Q: The target is a DUF1934 domain-containing protein from Bacillota.

Target sequence: MQQQVMISIRGEQEYEGTEKDVTEFVTEGTLTSTDYGYALEYDESALTGMEGTHTAFEIHPNSVSLVRTGRFHSQMIFERDKKHCSLYETPYGTMTLDIVTRTLRADLDETGGELEIRYAIEIEHQITGTSRFFIQVRQNTAAEAEKQNVKNGKGW

Starting binder sequence: NNNEFALKLPDGPPLAKDVVQYFTIKQARKRGIKDEKEIREVLLEVLEKLGAEFSDEDIEKMTKFIIKKLKK

Folding the sequences together gives this model.
Amino acid sequence: MQQQVMISIRGEQEYEGTEKDVTEFVTEGTLTSTDYGYALEYDESALTGMEGTHTAFEIHPNSVSLVRTGRFHSQMIFERDKKHCSLYETPYGTMTLDIVTRTLRADLDETGGELEIRYAIEIEHQITGTSRFFIQVRQNTAAEAEKQNVKNGKGW
Amino acid sequence: NNNEFALKLPDGPPLAKDVVQYFTIKQARKRGIKDEKEIREVLLEVLEKLGAEFSDEDIEKMTKFIIKKLKK
Repeated sequence: MQQQVMISIRGEQEYEGTEKDVTEFVTEGTLTSTDYGYALEYDESALTGMEGTHTAFEIHPNSVSLVRTGRFHSQMIFERDKKHCSLYETPYGTMTLDIVTRTLRADLDETGGELEIRYAIEIEHQITGTSRFFIQVRQNTAAEAEKQNVKNGKGW
Repeated sequence: NNNEFALKLPDGPPLAKDVVQYFTIKQARKRGIKDEKEIREVLLEVLEKLGAEFSDEDIEKMTKFIIKKLKK
């Protein structure tokens, strides 16, 4: 079952010896319940510098896959208690990129909730930095409009 | 090549940022470059070679990070 949702995303990125870089935004998207978890999807905008890109989080109990398609292409897989190793072809040769997941908390149901991912990136077995996604999801459909009407004085 | 499962290099944030910074640092060290203007030139070269795109603001932030990394 698919629902229209509002998605609040806080992205944090920190490199040794630098200030933490924080990006926050709110967007509309969809939350789809599946037999094995949830799919959270939205289109990127000019606010994130990725206009023309579609972003999908596929959320399972012990893993999350983050896929971007369109203007930009990437895939990241976050596994609880595991290093996820990937191999990339580059103009500089083949490169190993590993995702080390520190925290994976998916507290979602069909109406929304929270997703938190803390991870480190290793390139050629060297940590380059640490990052965090903190994502909040809530309904923005007719139910959201109805909640707004109740708040604005229906029966109160 | 023998690596049929190798992925196409990510070309946008966030992973592309880490990759671009890694290769820029590596190239600057190989060339013995620590000057900001030269580091920015290497960064732009790496961006073009990798096919990565970033805003001017992100490029400036990446340049400052790379300068700090190279001074250590």

A: All the structures and binding effects discussed here are computed, not measured.

Q: The first mutant is Asn3→Ser + Pro14→Lys. The binder's Asn3 grazes target Glu89, and its Pro14 brushes target Gln13, Arg68, Met76, Tyr119 and Phe133. How would you characterise the impact on the bound state?

A: Its predicted stability is essentially unaltered, so the starting design remains the baseline. The binder shifts, with Ser3 making no lasting contact and Lys14 resting against target Gln13. Neither original residue seems to contribute much in this pose.

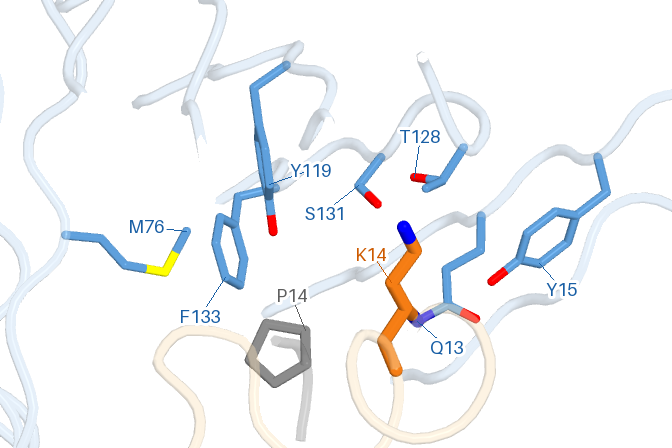
Pro14→Lys near target Gln13, Tyr15 and Met76, with the old side chain gray, the new one orange and target residues blue. The close-ups each come from a single predicted structure, whose polar contacts are dashed; the discussion ignores those that don't recur across predictions.

Q: Suppose Asn2→Ile were present, at a loop position with no stable hold on the target. Would this become a poorer binder?

A: No, it is predicted to be about as good as before, and the baseline stays. The pose moves, but Ile2 finds no partner either, so its hydrophobic side chain probably has nothing to bury against.

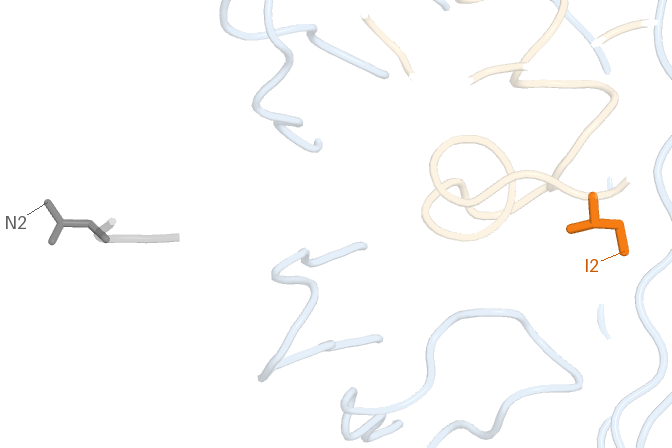
Asn2→Ile, with the old binder overlaid on the new pose and no target residue near enough to draw.

Q: Tyr22, in the binder's second helix, lies against target Ile123 and Glu124. Could Tyr22→Val weaken the interaction?

A: Yes, it is predicted to weaken it greatly, and the change is dropped. No reliable bound arrangement emerges. Valine is short and branched, so it may fail to span the surface the ring covers, and it is also less comfortable in a helix.

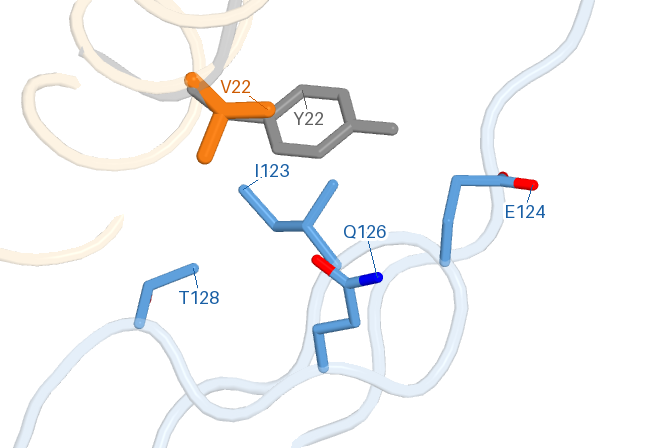
Tyr22→Val, superposed on the earlier pose, beside target Ile123 and Glu124.

Q: Leu50, in the binder's third helix, sits on target Pro91 and Tyr92. What does Leu50→Tyr do to the bound state?

A: It is predicted to destabilise it, so leucine stays. The mutant's placement is too uncertain to read contacts from, but a broad, rigid ring may fit poorly against this target loop.

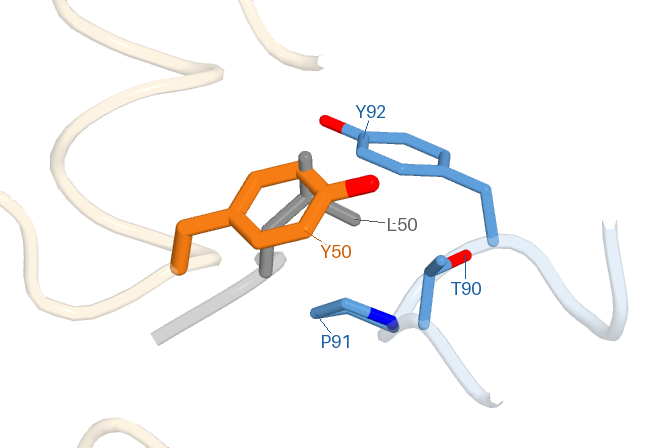
Leu50→Tyr beside target Thr90, Pro91 and Tyr92.

Q: The binder's Glu53 forms a salt bridge with target Arg71. Would Glu53→Lys make it a poorer binder?

A: No, predicted binding is about the same, and the baseline is unchanged. Lys53 puts a positive charge near that arginine with little apparent penalty. Perhaps water screens these flexible loop residues, leaving the original bridge worth little.

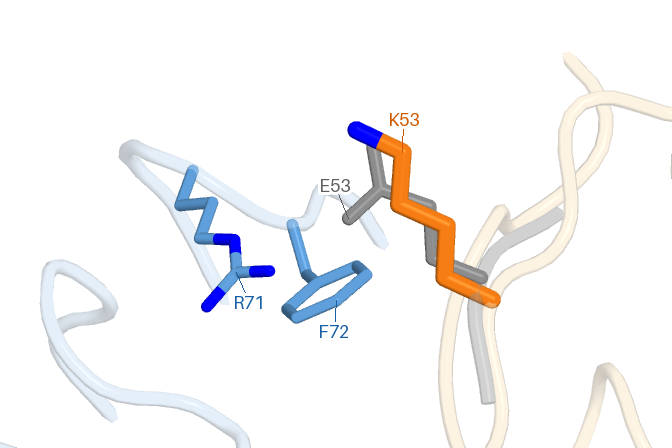
Glu53→Lys near target Arg71 and Phe72.

Q: Next is Val19→Glu + Tyr22→Val + Phe23→Met. Val19 touches target Met95, Tyr22 touches target Ile123 and Glu124, and Phe23 covers target Thr90, Tyr92 and Met95. Could this weaken the interaction?

A: Yes, the predicted loss is large, with no dependable pose, and none of these is kept. Tyr22→Val is very damaging alone and could account for it. A charge against methionine and the loss of the phenylalanine ring may add to the harm, but their effects cannot be separated.

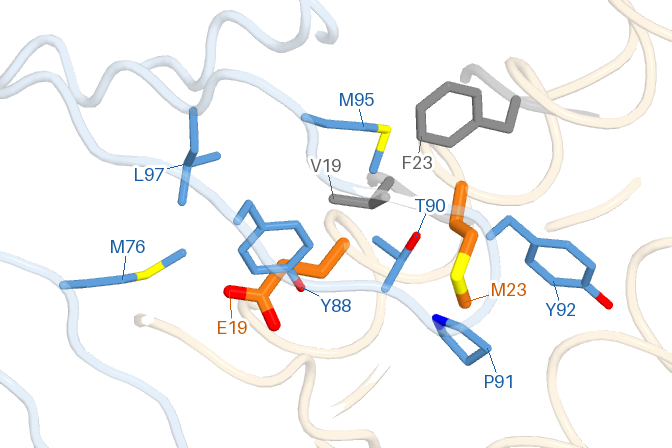
Val19→Glu and Phe23→Met near target Thr90, Tyr92, Met95 and Leu97.

Q: The binder's Lys8 only skims target Tyr88. Its Asp18 hydrogen-bonds to target Gln13, Tyr15 and Thr128 and lies against Tyr15 and Ile121. How does Lys8→Ser + Asp18→Pro affect the bound state?

A: The bound state is predicted to be stabilised, and this mutant becomes the baseline. Ser8 touches target Phe72 and hydrogen-bonds to Tyr88, while Pro18 rests on target Tyr15, Thr18 and Thr128.

The binder also resettles. Its Glu4 pairs with target Arg71, its Leu7 leaves target Tyr88 for Gly49 and Phe72, and its Asp11 leaves target Phe72 for a polar site around Gln13. This new seating may explain the gain, though neither change can be credited alone.

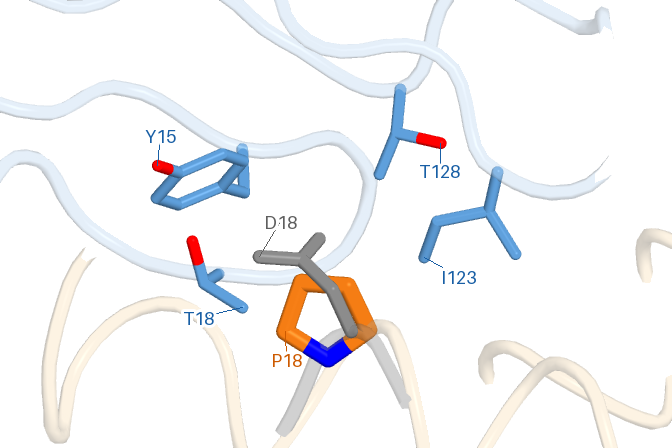
Asp18→Pro near target Tyr15, Thr18 and Thr128, with the old binder overlaid on the new pose.

Q: Asp11 now hydrogen-bonds to target Gln13, Tyr15, Tyr119 and Ser131, and touches Tyr119 and Ile121. Suppose Asp11→Lys were present. Would binding suffer?

A: Yes, the mutant is predicted to be a poorer binder and is set aside. The pose shifts, Lys11 lies against target Phe72, and the bridge from binder Glu4 to target Arg71 disappears. A compact carboxylate can accept hydrogen bonds from several hydroxyl and amide groups, a role that a long, positive side chain is unlikely to fill.

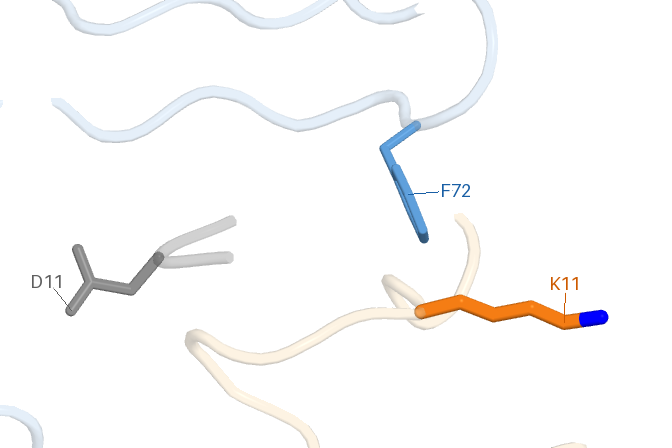
Asp11→Lys beside target Phe72, with the old binder overlaid on the new pose.

Q: The binder's Phe5 grazes target Tyr88, its Val19 meets target Met95, and its Val46 meets target Tyr92. Could Phe5→Leu + Val19→Ile + Val46→Ile weaken the interaction?

A: Yes, weaker binding is predicted, so the baseline holds. Leu5 has no persistent contact, Ile19 reaches target Ile123 as well as Met95, and Ile46 stays on Tyr92. The binder shifts, losing its Glu4 salt bridge and the hydrogen bond from Ser8 to target Tyr88. Even conservative swaps may disturb the seating, though the culprit is unclear.

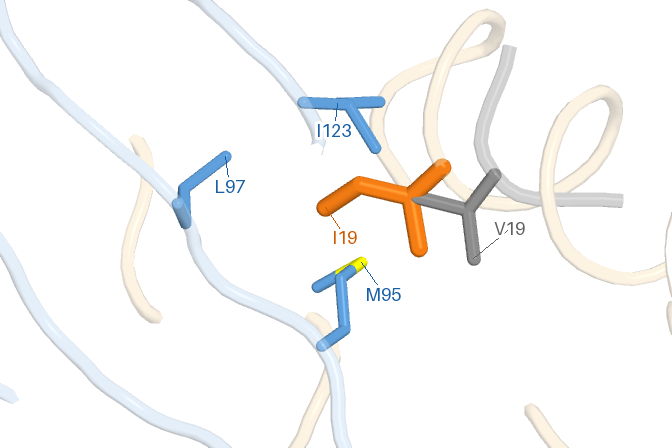
Val19→Ile near target Met95, Leu97 and Ile123.

Q: Consider Glu4→Pro + Leu15→Met + Leu50→Met. Glu4 pairs with target Arg71 and touches Phe72, Leu15 contacts target Tyr15 and Ile121, and Leu50 contacts target Pro91 and Tyr92. What is the impact on the bound state?

A: Little change in stability is predicted, and the mutant is not adopted. Pro4 gives up the salt bridge and only brushes target Phe72. The binder's Met15 lies on target Tyr15 and Leu97, and its Met50 adds target Thr90 to leucine's contacts. Flexible methionine appears to fit both sites, although gains and losses could be cancelling.

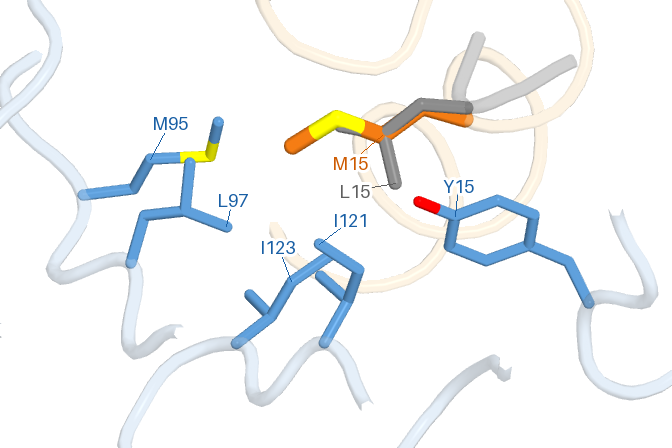
Leu15→Met among target Tyr15, Met95, Leu97 and Ile121.

Q: Suppose the binder had Leu15→Met + Gln21→Arg + Tyr22→His. Leu15 contacts target Tyr15 and Ile121, Gln21 hydrogen-bonds to the backbone of target Glu16, and Tyr22 lies on target Ile123 and Glu124. Would it be a poorer binder?

A: No, it is predicted to be a better one, and all three changes join the baseline. Met15 again trades target Ile121 for Leu97, Arg21 keeps the backbone bond, and His22 keeps both of tyrosine's partners. Histidine offers a flat ring, which valine lacks, and arginine may suit the acidic surroundings of target Glu16. The contacts change too little to show where the gain comes from.

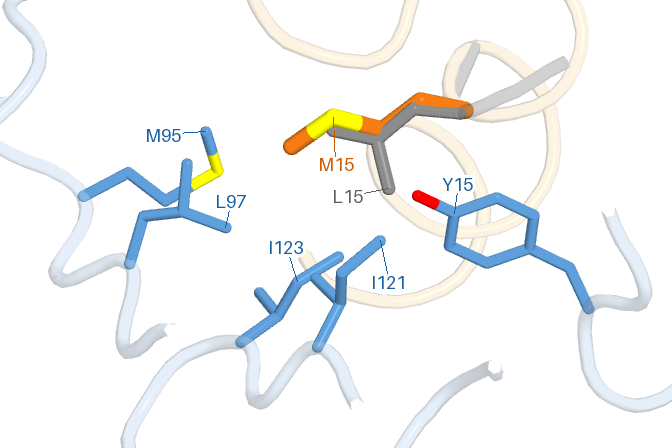
Leu15→Met near target Tyr15, Leu97, Ile121 and Ile123.

Q: The binder's Phe23 nestles against target Thr90, Tyr92 and Met95. Could Phe23→Pro weaken the interaction?

A: Yes, severely according to the prediction, which yields no trustworthy pose. Phenylalanine stays. Proline removes a large hydrophobic ring and cannot donate a backbone hydrogen bond, so it probably harms both the packing and the helix at this position.

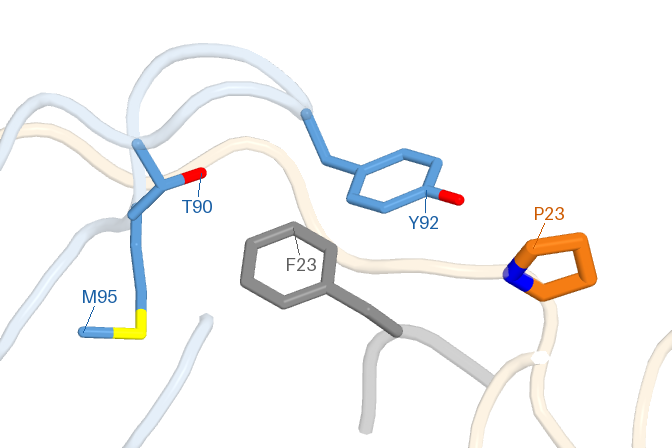
Phe23→Pro, superposed on the earlier pose, near target Thr90, Tyr92 and Met95.

Q: The binder's Ser8 sits against target Phe72. How would you characterise the impact of Ser8→Leu?

A: The bound state is predicted to be strongly destabilised, so serine is retained. Leu8 makes only glancing contact with target Ser74 and Tyr88. Binder Leu7, Asp11 and Pro14 also lose their packing against target Gly49, Ile121 and Tyr15, respectively. A small polar residue seems to let this segment sit properly, whereas extra bulk may displace its neighbours.

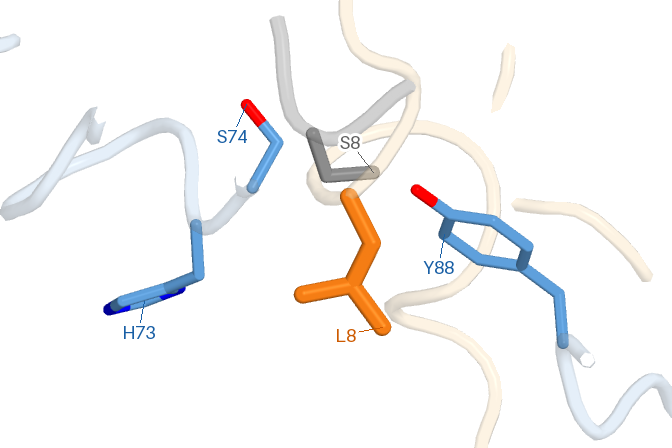
Ser8→Leu near target His73, Ser74 and Tyr88, with the old binder overlaid on the new pose.

Q: The binder's Pro14 now rests on target Gln13, Tyr15 and Asp21. Would Pro14→Tyr leave it a poorer binder?

A: No, it is expected to bind about as well, and proline stays. Tyr14 keeps those contacts and adds hydrogen bonds to target Gln13 and Asp21. Elsewhere, however, binder Glu4 loses its salt bridge and Ser8 leaves target Phe72, which may offset the new bonds.

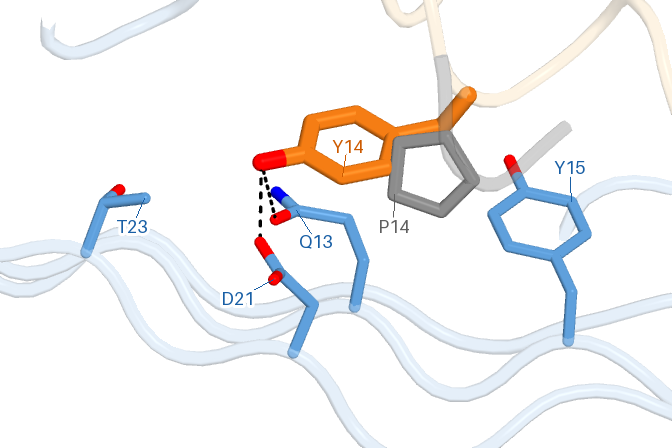
Pro14→Tyr beside target Gln13, Tyr15 and Asp21.

Q: Lys61, in the binder's fourth helix, pairs with target Asp21 in the starting design but has no lasting contact in the baseline. Could Lys61→Glu weaken the interaction?

A: Unlikely; it is predicted to strengthen it, and this becomes the baseline. Glu61 merely grazes target Gly17, so the contacts do not explain the gain. An effect on the binder's own charge balance is possible, but speculative.

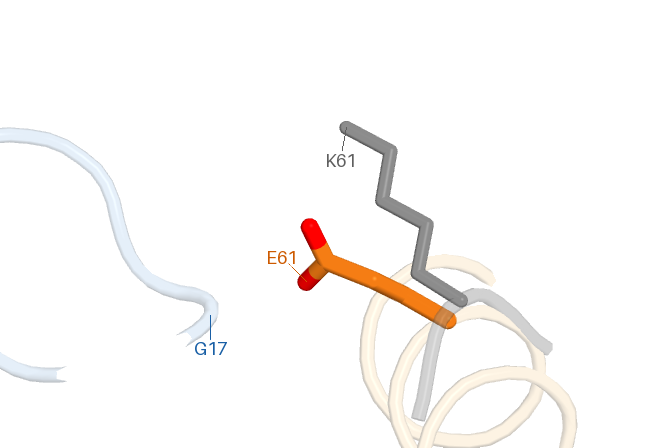
Lys61→Glu near target Gly17.

Q: Take Asp11→Lys + Pro14→Lys. Asp11 bonds to target Gln13, Tyr15, Tyr119 and Ser131, while Pro14 touches target Gln13, Tyr15 and Asp21. What happens to the bound state?

A: It is predicted to be greatly destabilised, with no credible pose, and both changes are discarded. Losing the aspartate's hydrogen bonds is the likely main cause, since that change hurts alone. Lys14 is tolerated in the first mutant, though in a different pose.

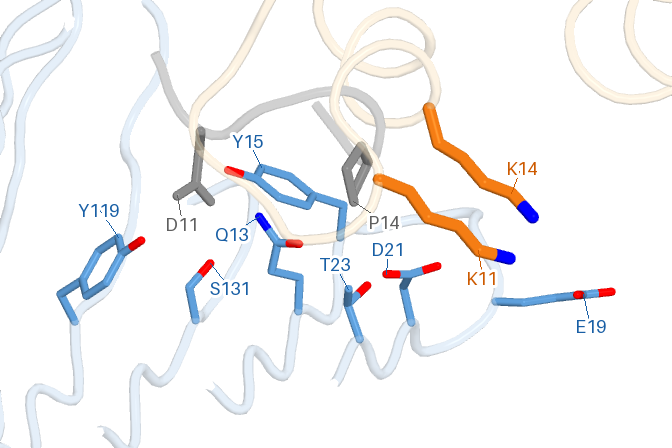
Asp11→Lys and Pro14→Lys, superposed on the earlier pose, near target Gln13, Tyr15, Asp21 and Tyr119.

Q: The binder's Leu7 lies across target Gly49, Met50 and Phe72. Suppose Leu7→Arg were present. Would it bind more poorly?

A: Yes, poorer binding is predicted, and leucine stays. Arg7 touches target Phe72 and makes a backbone hydrogen bond with His73, but it also brings its positive charge up against target Arg71, whose bridge to binder Glu4 is lost. Giving up hydrophobic packing probably compounds the repulsion, since the like charge at position 53 costs little.

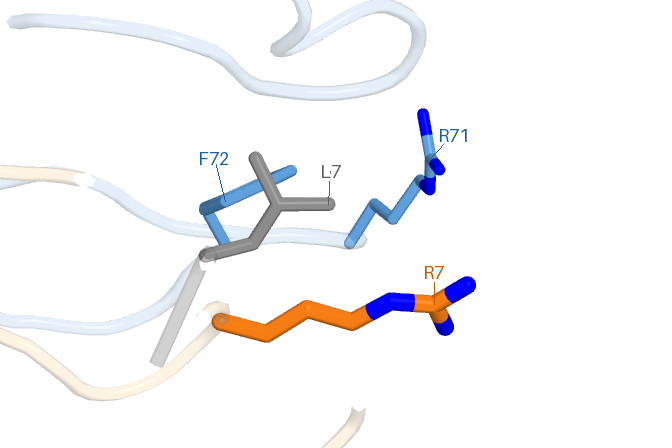
Leu7→Arg beside target Arg71 and Phe72, with the old binder overlaid on the new pose.

Q: Could Asp11→Lys + Lys71→Arg weaken the interaction? Asp11 holds its bonds to target Gln13, Tyr15, Tyr119 and Ser131, and the binder's Lys71 has no regular partner on the target.

A: Yes, a large loss is predicted, and the baseline stands. Again there is no convincing pose. Lys71→Arg preserves charge away from the interface, so suspicion falls on Lys11, which is unfavourable in every mutant carrying it.

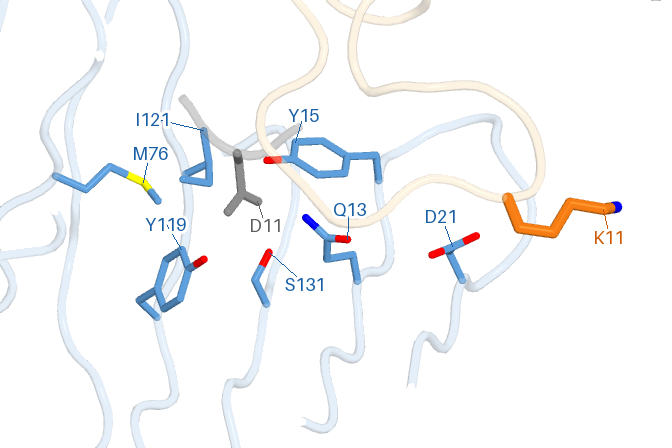
Asp11→Lys, superposed on the earlier pose, among target Gln13, Tyr15, Tyr119 and Ser131.

Q: The binder's Pro18 touches target Tyr15 and Thr128, its Phe23 spans target Thr90 and Tyr92 through Met95, and its Phe65 covers target Glu16 and Gly17. How does Pro18→Val + Phe23→His + Phe65→Met affect the bound state?

A: Strong destabilisation is predicted, and the mutant is not kept. Val18 preserves proline's contacts, but His23 retains only target Tyr92 and Met65 only target Glu16. The shrunken footprint at position 23 suggests that a smaller, polar ring suits that patch poorly, though the other changes may share responsibility.

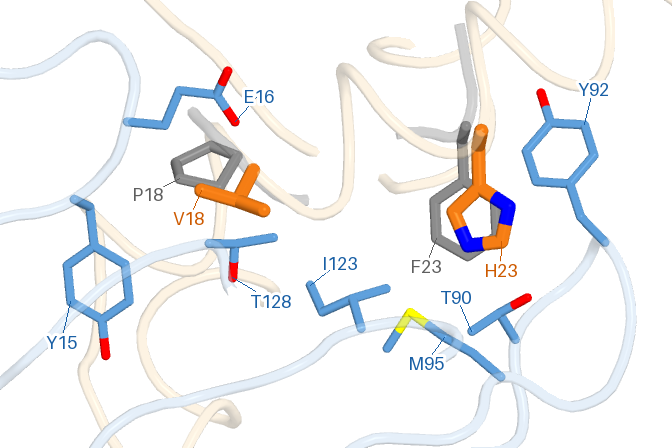
Pro18→Val and Phe23→His near target Tyr15, Tyr92, Met95 and Thr128.

Q: Which design comes out best overall?

A: The one carrying Lys8→Ser + Leu15→Met + Asp18→Pro + Gln21→Arg + Tyr22→His + Lys61→Glu. It is predicted to bind far better than the starting design, and its interface is modelled with confidence.

Its sequence is: NNNEFALSLPDGPPMAKPVVRHFTIKQARKRGIKDEKEIREVLLEVLEKLGAEFSDEDIEEMTKFIIKKLKK

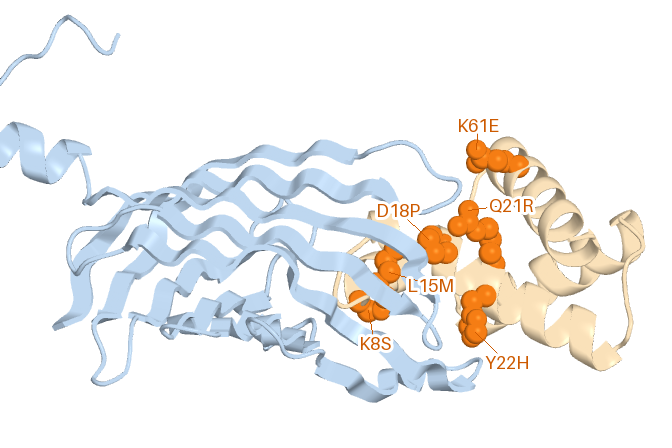
The whole final complex, with the target pale blue, the binder pale orange and the side chains that differ from the start shown as orange spheres.

Q: What does this target want from a binder?

A: The predictions favour a polar anchor with hydrophobic packing on either side. The anchor is binder Asp11, accepting hydrogen bonds among target Gln13, Tyr15, Tyr119 and Ser131. Before it, they favour a hydrophobic Leu7 on target Gly49, Met50 and Phe72, and a small, polar Ser8 by target Phe72 and Tyr88.

Along the second helix, they favour a ring at position 22 against target Ile123 and Glu124, and a large nonpolar ring at 23 against the target's Thr90 to Met95 stretch. Leucine at 50, or possibly methionine, supports that patch at target Tyr92. Met15, Pro18 and Arg21 belong to improved combinations without being tested singly, and Glu61 is favoured for reasons that remain unclear.

Binder positions 2, 3, 14 and 53 appear tolerant of the changes tried. The predictions argue against arginine at 7, leucine's bulk at 8, lysine at 11, valine at 22, proline at 23 and tyrosine at 50.